Scientist: The target is a glutaredoxin from Pseudomonadota, possibly one domain of a longer protein. Its sequence is: MAKTTIYTTRFCPYCLAAKALLRKKGVDFEEIDVSGDPEGRARMTQKAGGRHTVPQIFIAGTHVGGFDDLSAMDRAGKLDRLLTSEAGATP
The binder is a nanobody, numbered here straight along the chain rather than by an antibody scheme. The starting sequence is: QVQLQESGGGLEQPGGSLRLSCATSGVTISSYPMGWYRQAPGKQRELVATFLSRDYTFYADFVEGRFTISRDNAKNTVYLQMNGLRPEDTAVYYCHAIPRDGYDDDEDDYWGQGTQVTVSS

Predicted structure:
Amino acid sequence: MAKTTIYTTRFCPYCLAAKALLRKKGVDFEEIDVSGDPEGRARMTQKAGGRHTVPQIFIAGTHVGGFDDLSAMDRAGKLDRLLTSEAGATP
Amino acid sequence: QVQLQESGGGLEQPGGSLRLSCATSGVTISSYPMGWYRQAPGKQRELVATFLSRDYTFYADFVEGRFTISRDNAKNTVYLQMNGLRPEDTAVYYCHAIPRDGYDDDEDDYWGQGTQVTVSS
């Protein structure tokens, strides 16, 4: 499984939905909680190309985006391929 | 000002049912993420069920198909139908709303005062 990182805050319903989708796919993701953490939020924003909202999701080094982006990728059939891409696509 | 008022809690037996209501003012419920969280004594508050958009609902895994979130836009009210109740469902249930489409600051959300659900053995 590709390495997956998700940035979250404590009661973010989109973050909870994103984590649930990833768990349904069998992904053991790293969660970085940025609640009350302006420096952590700034680091997330820098990695996310200027996006400051949560969640922000990274899979195999690729910035997927937020919940809407993750969900759209899943509906398009691309998410399963990305999650397994470490064997064939990620250097 | 946004106000959320829960009702419908109470004491129930295992396998029983309750319907929670959240009457809202100050928001249009169809435009905002709204839903239900719960907090049992000594535990952290956790999501139960929520609308994330007009067409998307999300349920926590522990719900296991037993609860259904719904809404009545004319009454500006969100509901949680709780069936197959278990003792571990005992908690204070909170209505929750975010006034925006995105989640930009965790201090922008609104909470009701809570309604107690108790499931005896």
How does it sit?

Colleague: Every verdict on binding here rests on a computed score for the interface, and the structures are modelled too; nothing is measured. In the model, the nanobody covers the target's Cys12-Pro13-Tyr14 stretch, part of the active-site motif glutaredoxins use in thiol-disulfide chemistry, and the helix after it. Binder Leu52, in CDR2, packs against target Pro13, Tyr14 and Phe67, and its backbone hydrogen-bonds to Tyr14. Nearby, binder Phe58 covers target Leu16, Ala17 and Ala20, Tyr56 rests on Phe67, and Pro33 of CDR1 rests on Tyr14.

From CDR3, binder His96 and Ile98 touch target Pro13, Tyr103 packs on Cys12, Pro13 and Val54, Asp104 hydrogen-bonds to His52, and the Asp101 backbone bonds to Tyr14. Framework residues Tyr37, Arg45 and Trp111 gather around target Phe11, while Leu47 meets Leu16.

Scientist: Take the first mutant, P33R in CDR1 with L52I in CDR2. How does it fare?

Colleague: It underperforms the starting design in silico, so that remains the working design. The model gives no trustworthy pose, so the new contacts can't be read. Arginine may be too bulky and charged where a compact proline meets target Tyr14, but the two replacements are not separated.

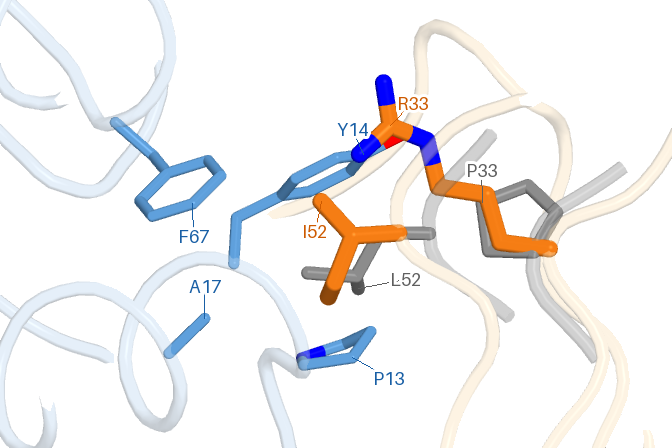
Close-up of P33R and L52I, with old side chains gray, new ones orange and target Pro13, Tyr14, Ala17 and Phe67 blue; the mutant is laid onto the earlier design's pose. These views use one predicted model apiece and draw its polar contacts as dashes; only those that persist from model to model count as bonds in the text.

Scientist: And L52Y together with Y103E in CDR3?

Colleague: That pair also underperforms in silico, and the working design is unchanged. Again the predicted pose is too uncertain to interpret. One plausible factor is glutamate's charge, which replaces an aromatic ring among target Cys12, Pro13 and Val54, though L52Y changes a central contact at the same time.

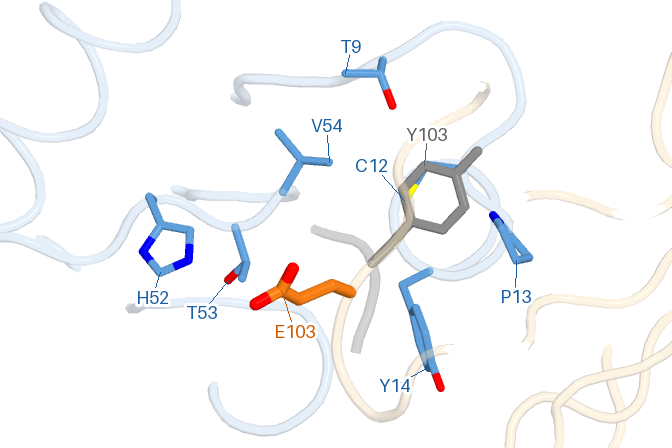
Close-up of Y103E, laid onto the earlier design's pose, with target Thr9, Cys12, Pro13, Tyr14, His52, Thr53 and Val54.

Scientist: What about D101I and Y103I, both in CDR3?

Colleague: Neither better nor worse: this mutant performs level with the working design in silico, which stays. Ile101 loses the backbone bond to target Tyr14 and only grazes Thr53. Ile103 trades its old partners for His52, and binder Asp104 lets go of that same histidine. The contacts don't explain why so many losses cost nothing.

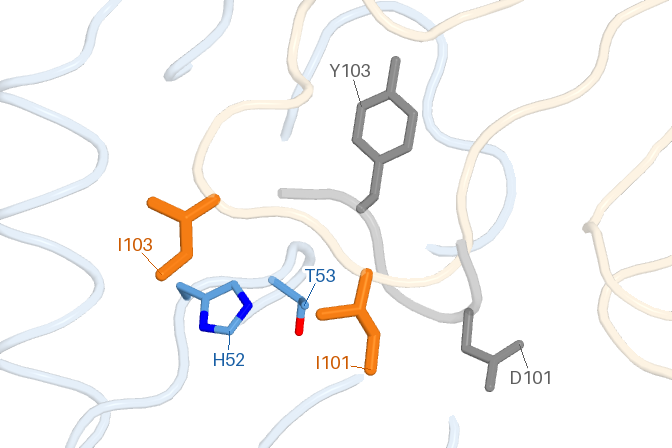
Close-up of D101I and Y103I near target His52 and Thr53, with the old binder laid onto the new pose.

Scientist: The next mutant has three replacements: I29L in CDR1, and D101R and D104G in CDR3.

Colleague: In silico it matches the working design without passing it, so nothing carries forward. Position 29 has no steady target contact before or after. Arg101 loses the backbone bond to target Tyr14, whereas Gly104 still reaches His52, now through its backbone instead of a side chain. That retained link may soften the change.

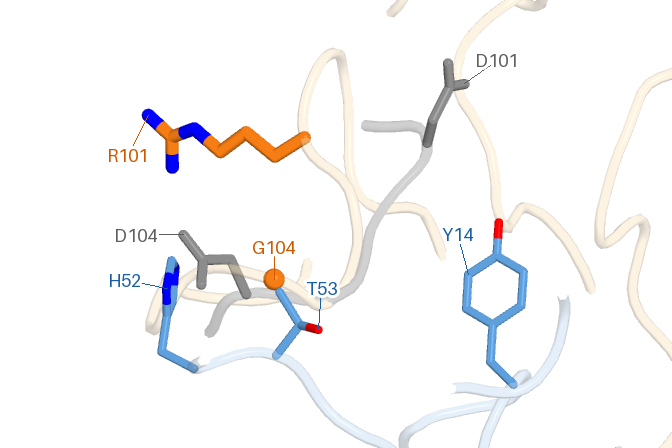
Close-up of D101R and D104G beside target Tyr14, His52 and Thr53.

Scientist: Then I98V with Y103F?

Colleague: On a par in silico, and the working design stands. Val98 still packs on target Pro13, and Phe103 still covers Cys12, Pro13 and Val54. Both replacements stay nonpolar and similar in size, which probably accounts for the small effect; tyrosine's hydroxyl at 103 seems dispensable here.

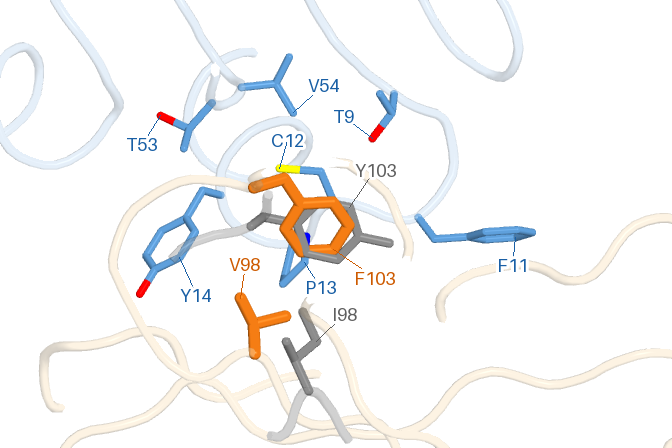
Close-up of I98V and Y103F with target Thr9, Phe11, Cys12, Pro13, Tyr14, Thr53 and Val54.

Scientist: Now Y56R in CDR2 with D101E in CDR3.

Colleague: This mutant outperforms the working design in silico and takes its place. Arg56 keeps the packing on target Phe67 and adds a salt bridge to Asp68, despite sitting near the like-charged Arg75. Glu101 has no steady contact. Elsewhere, the binder's Tyr103 backbone gains a bond to target Arg41, while His96 leaves Pro13 and Asp104 leaves His52. The opposite charges at Arg56 and Asp68 may help, but the credit belongs to the pair.

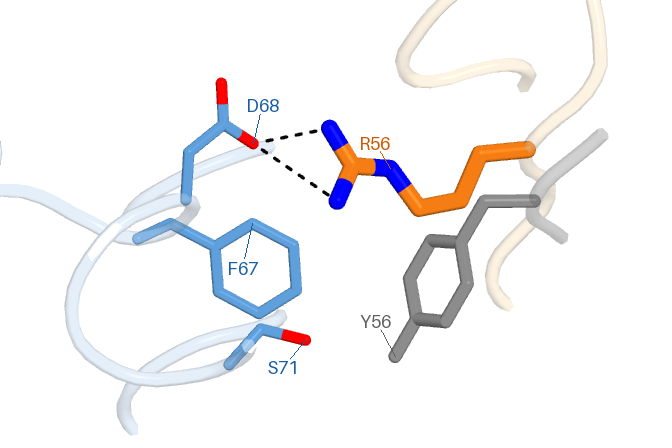
Close-up of Y56R with target Phe67, Asp68 and Ser71.

Scientist: On that new background, R56N and D105N?

Colleague: Level again in silico, so the working design keeps Arg56 and Asp105. Asn56 gives up the salt bridge and merely brushes target Phe67. Asn105, like the aspartate before it, makes only faint contact, now with Arg41 alone. This suggests the Arg56 salt bridge is not essential to the prediction, unless D105N offsets its loss.

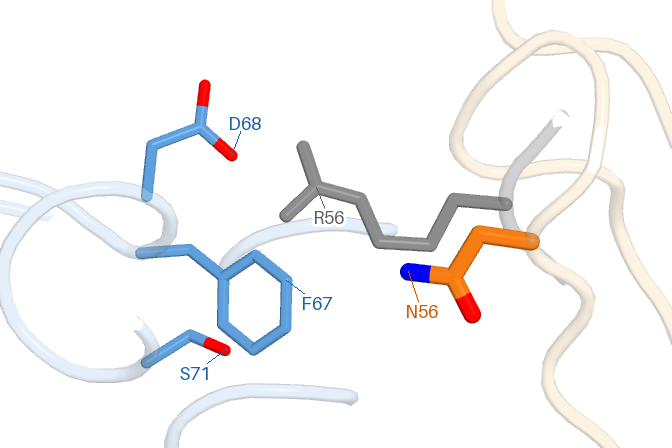
Close-up of R56N with target Phe67, Asp68 and Ser71.

Scientist: L52I comes up again, this time with Y103E.

Colleague: The mutant underperforms in silico, and the working design holds. Ile52 keeps target Pro13 and Phe67 but loses Tyr14, both the packing and the backbone bond. Tyr103 had been packing on Thr9, Cys12 and Val54 with a backbone bond to Arg41; Glu103 just brushes His52. Swapping a ring for a charge probably weakens that patch, but position 52 loses contacts too.

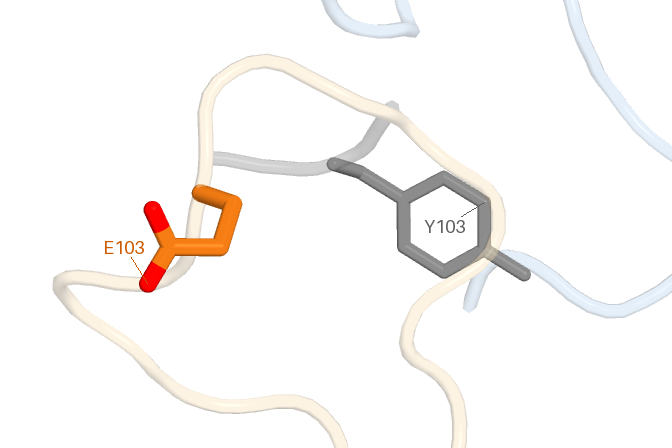
Close-up of Y103E, with the old binder laid onto the new pose and no target residue near enough to be drawn.

Scientist: And L52M, D104E and D109Y as a set?

Colleague: It underperforms in silico, so none of the three is kept. Leu52 is the substantial contact being altered; Asp104 and Asp109 only graze target Arg41 and Phe11. With no dependable pose for the mutant, the contacts can't say which replacement is responsible.

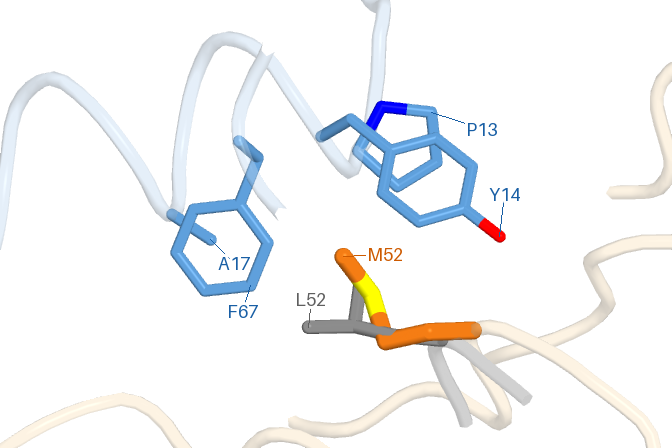
Close-up of L52M with target Pro13, Tyr14, Ala17 and Phe67.

Scientist: How about L52Y, R56N and D105R?

Colleague: This one underperforms by a wide margin in silico, and the working design stays put. The modelled pose is unreliable once more. R56N and D105N together are neutral, so suspicion shifts toward L52Y or D105R. Tyrosine may be too large for leucine's place between target Pro13, Tyr14 and Phe67, but that remains an inference.

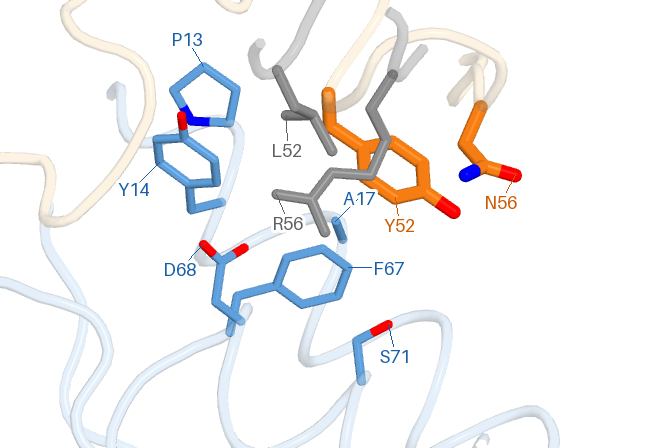
Close-up of L52Y and R56N with target Pro13, Tyr14, Ala17, Phe67, Asp68 and Ser71.

Scientist: Next, L52M with G102S and Y103K.

Colleague: Worse than the working design: it underperforms in silico and is dropped. Met52 keeps every leucine contact, including the backbone bond to target Tyr14, and adds Ala17. Ser102 grazes Thr53 just as glycine does. Lys103, however, loses the packing on Thr9, Cys12 and Val54 and the backbone bond to Arg41. The charged lysine looks the likelier problem, though the mutant doesn't isolate it.

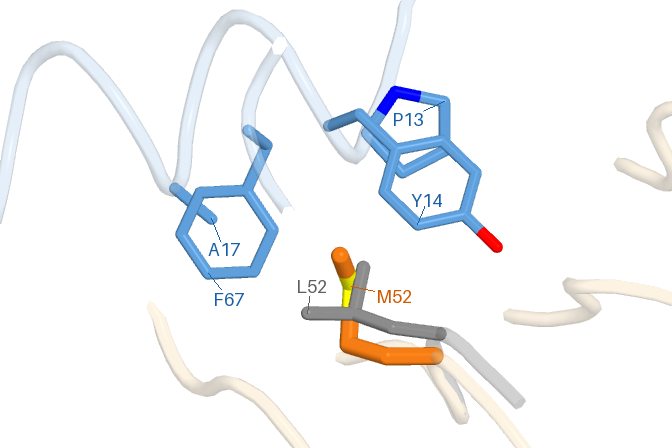
Close-up of L52M with target Pro13, Tyr14, Ala17 and Phe67.

Scientist: E101D and D104L, then?

Colleague: Hardly any difference: it performs about equally in silico, and the working design remains. Asp101 just skims target Thr53, while Leu104 now packs on His52. Binder Ile98 also reaches Tyr14, and the Asp106 side chain bonds to the backbone of Gly36. The contacts don't show why these gains bring no improvement.

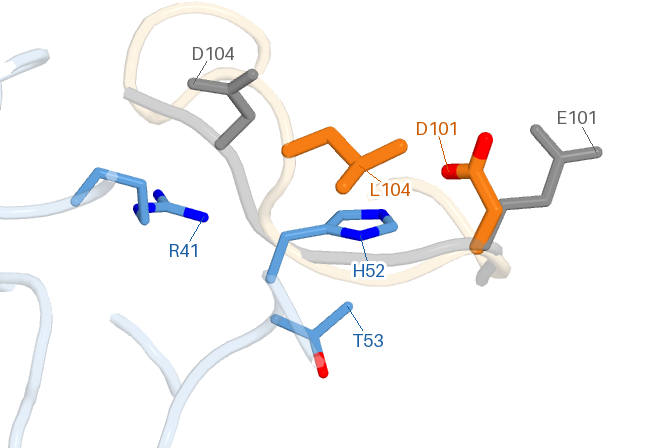
Close-up of E101D and D104L with target Arg41, His52 and Thr53.

Scientist: What does F58W in CDR2 do alongside D109Y in CDR3?

Colleague: The mutant underperforms in silico, so Phe58 and Asp109 remain. Trp58 holds only target Ala17, losing Leu16 and Ala20. Tyr109 gains plenty, packing on Phe11 and Pro13 and bonding through its side chain to the backbone of Phe11 and Cys12. Binder Leu47 picks up Pro13, but Tyr103 loses its backbone bond to Arg41. Tryptophan may simply be too large for the site Phe58 fills, and the new contacts at 109 don't rescue the pair.

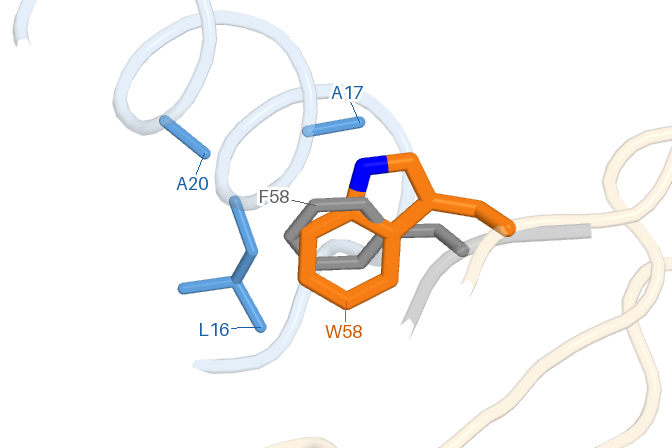
Close-up of F58W with target Leu16, Ala17 and Ala20.

Scientist: And the triple mutant L52P, F58L and Y103M?

Colleague: It underperforms heavily in silico, leaving the working design as it is. Three residues that pack on the target change at once, and no reliable pose emerges. The contacts can't divide the blame.

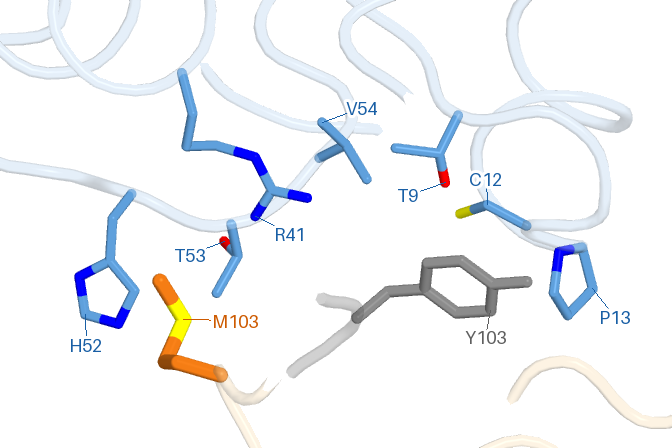
Close-up of Y103M, laid onto the earlier design's pose, with target Thr9, Cys12, Pro13, Arg41, His52, Thr53 and Val54.

Scientist: P33A in CDR1 with D109Q in CDR3?

Colleague: This pair outperforms the working design in silico and becomes the new one. Ala33 still packs on target Tyr14, and Gln109 still grazes Phe11. The gains lie elsewhere: binder Thr50 packs on Pro13, and the Arg100 backbone bonds to Tyr14. Alanine's small size may let the surroundings settle closer, but D109Q could contribute as well.

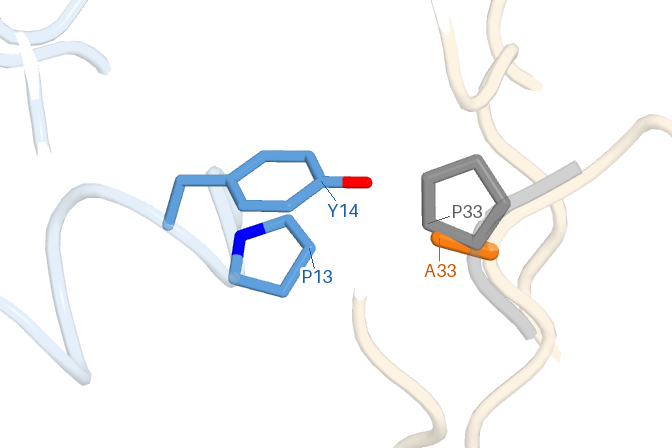
Close-up of P33A with target Pro13 and Tyr14.

Scientist: From there, I29L, I98F and D105Y.

Colleague: It outperforms by a large margin in silico, and all three replacements carry forward. Phe98 extends the old contact with target Pro13 to Cys12 and Tyr14. Leu29 and Tyr105 have no steady contact. Binder His96 now packs on Phe11, and Glu101 both packs on Tyr14 and bonds to it through its backbone; Arg100's backbone bond to Tyr14 and Tyr103's packing on Val54 disappear. The larger aromatic at 98 is the most visible candidate for the gain, though it isn't tested alone.

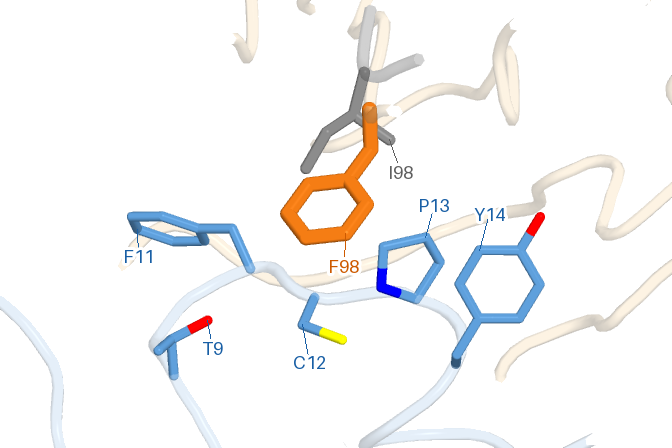
Close-up of I98F with target Thr9, Phe11, Cys12, Pro13 and Tyr14.

Scientist: Now A33R and L52M on this background.

Colleague: It underperforms badly in silico, and the working design is retained. Arg33 barely meets target Tyr14. Met52 keeps Pro13, Tyr14 and Phe67 but loses Ala17 and the backbone bond to Tyr14. The whole pose shifts: binder Arg56 releases Phe67 and Ser71, and Phe98 releases Cys12. His96 regains Pro13 and the Pro99 backbone bonds to Tyr14, without making up the deficit. Arginine's bulk at 33 may push the binder away, but L52M is there too.

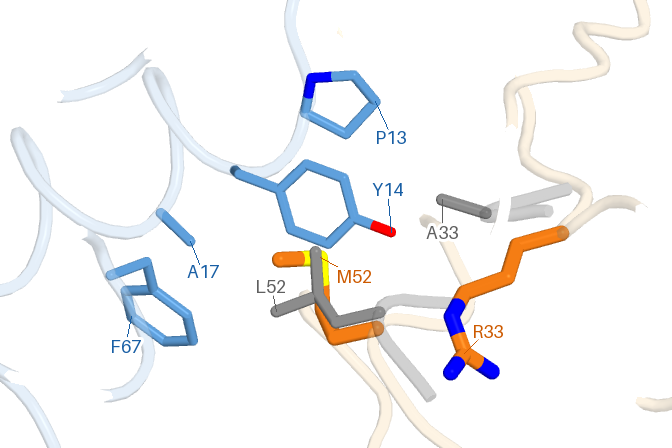
Close-up of A33R and L52M with target Pro13, Tyr14, Ala17 and Phe67.

Scientist: And F58M with Y103W?

Colleague: No real change in silico, so the working design keeps Phe58 and Tyr103. Met58 holds target Leu16 and Ala17 but not Ala20, and Trp103 grazes Thr53 exactly as tyrosine does on this background. Methionine is still nonpolar, which may be enough here.

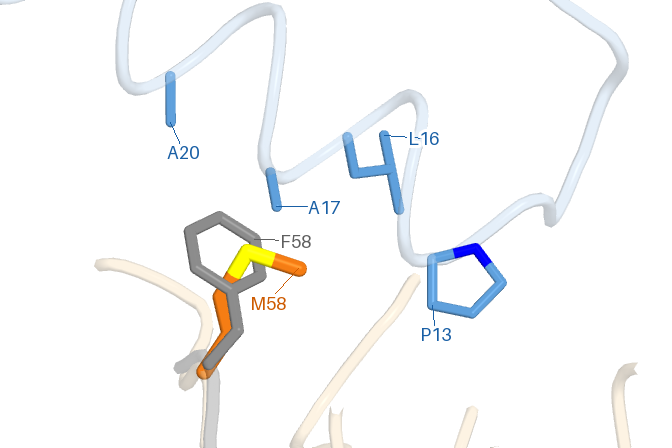
Close-up of F58M with target Pro13, Leu16, Ala17 and Ala20.

Scientist: So which design ends up on top?

Colleague: The mutant that brings in I29L, I98F and D105Y, on top of Y56R, D101E, P33A and D109Q. It outperforms the starting design by a large margin in silico, with a confidently modelled interface. Its sequence is: QVQLQESGGGLEQPGGSLRLSCATSGVTLSSYAMGWYRQAPGKQRELVATFLSRDRTFYADFVEGRFTISRDNAKNTVYLQMNGLRPEDTAVYYCHAFPREGYDYDEDQYWGQGTQVTVSS

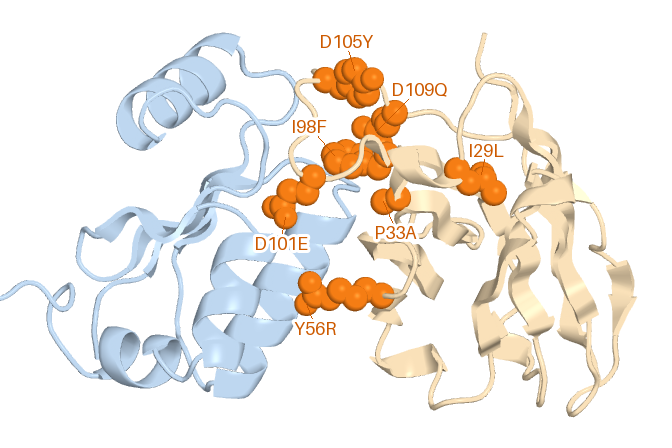
The whole final complex, with the target pale blue, the binder pale orange and the side chains that differ from the start shown as orange spheres.

Scientist: What does this target want from a binder, then?

Colleague: The predictions favor a greasy core around target Pro13 and Tyr14. Leucine at binder position 52 is the safest choice: every mutant that replaces it, with isoleucine, methionine, tyrosine or proline, underperforms, although always with other replacements alongside. At 33 they favor something small; alanine appears in a gain, arginine in two losses. At 98, valine is neutral beside Y103F, while phenylalanine comes with the largest gain.

Position 58 suits a nonpolar side chain of moderate size facing target Leu16 and Ala17. Phenylalanine and methionine hold up, while tryptophan appears in a loss. Position 103 tolerates phenylalanine, isoleucine and tryptophan; glutamate and lysine are best avoided, with the caution that both are tried only alongside changes at 52.

Scientist: And the charged residues?

Colleague: They look secondary. Arg56 comes in with a gain and ends up packing on target Phe67 and bonding to Ser71, yet asparagine there is neutral in the one mutant that tries it. Glu101 finishes with several contacts, including Tyr14, despite sitting near the like-charged Asp68. Binder Asp106 and Glu107 form salt bridges with target Arg41, but neither is ever varied, so their value is untested even in the predictions. The framework contacts on Phe11, from Tyr37, Arg45 and Trp111, are likewise never changed; keeping them is the cautious choice.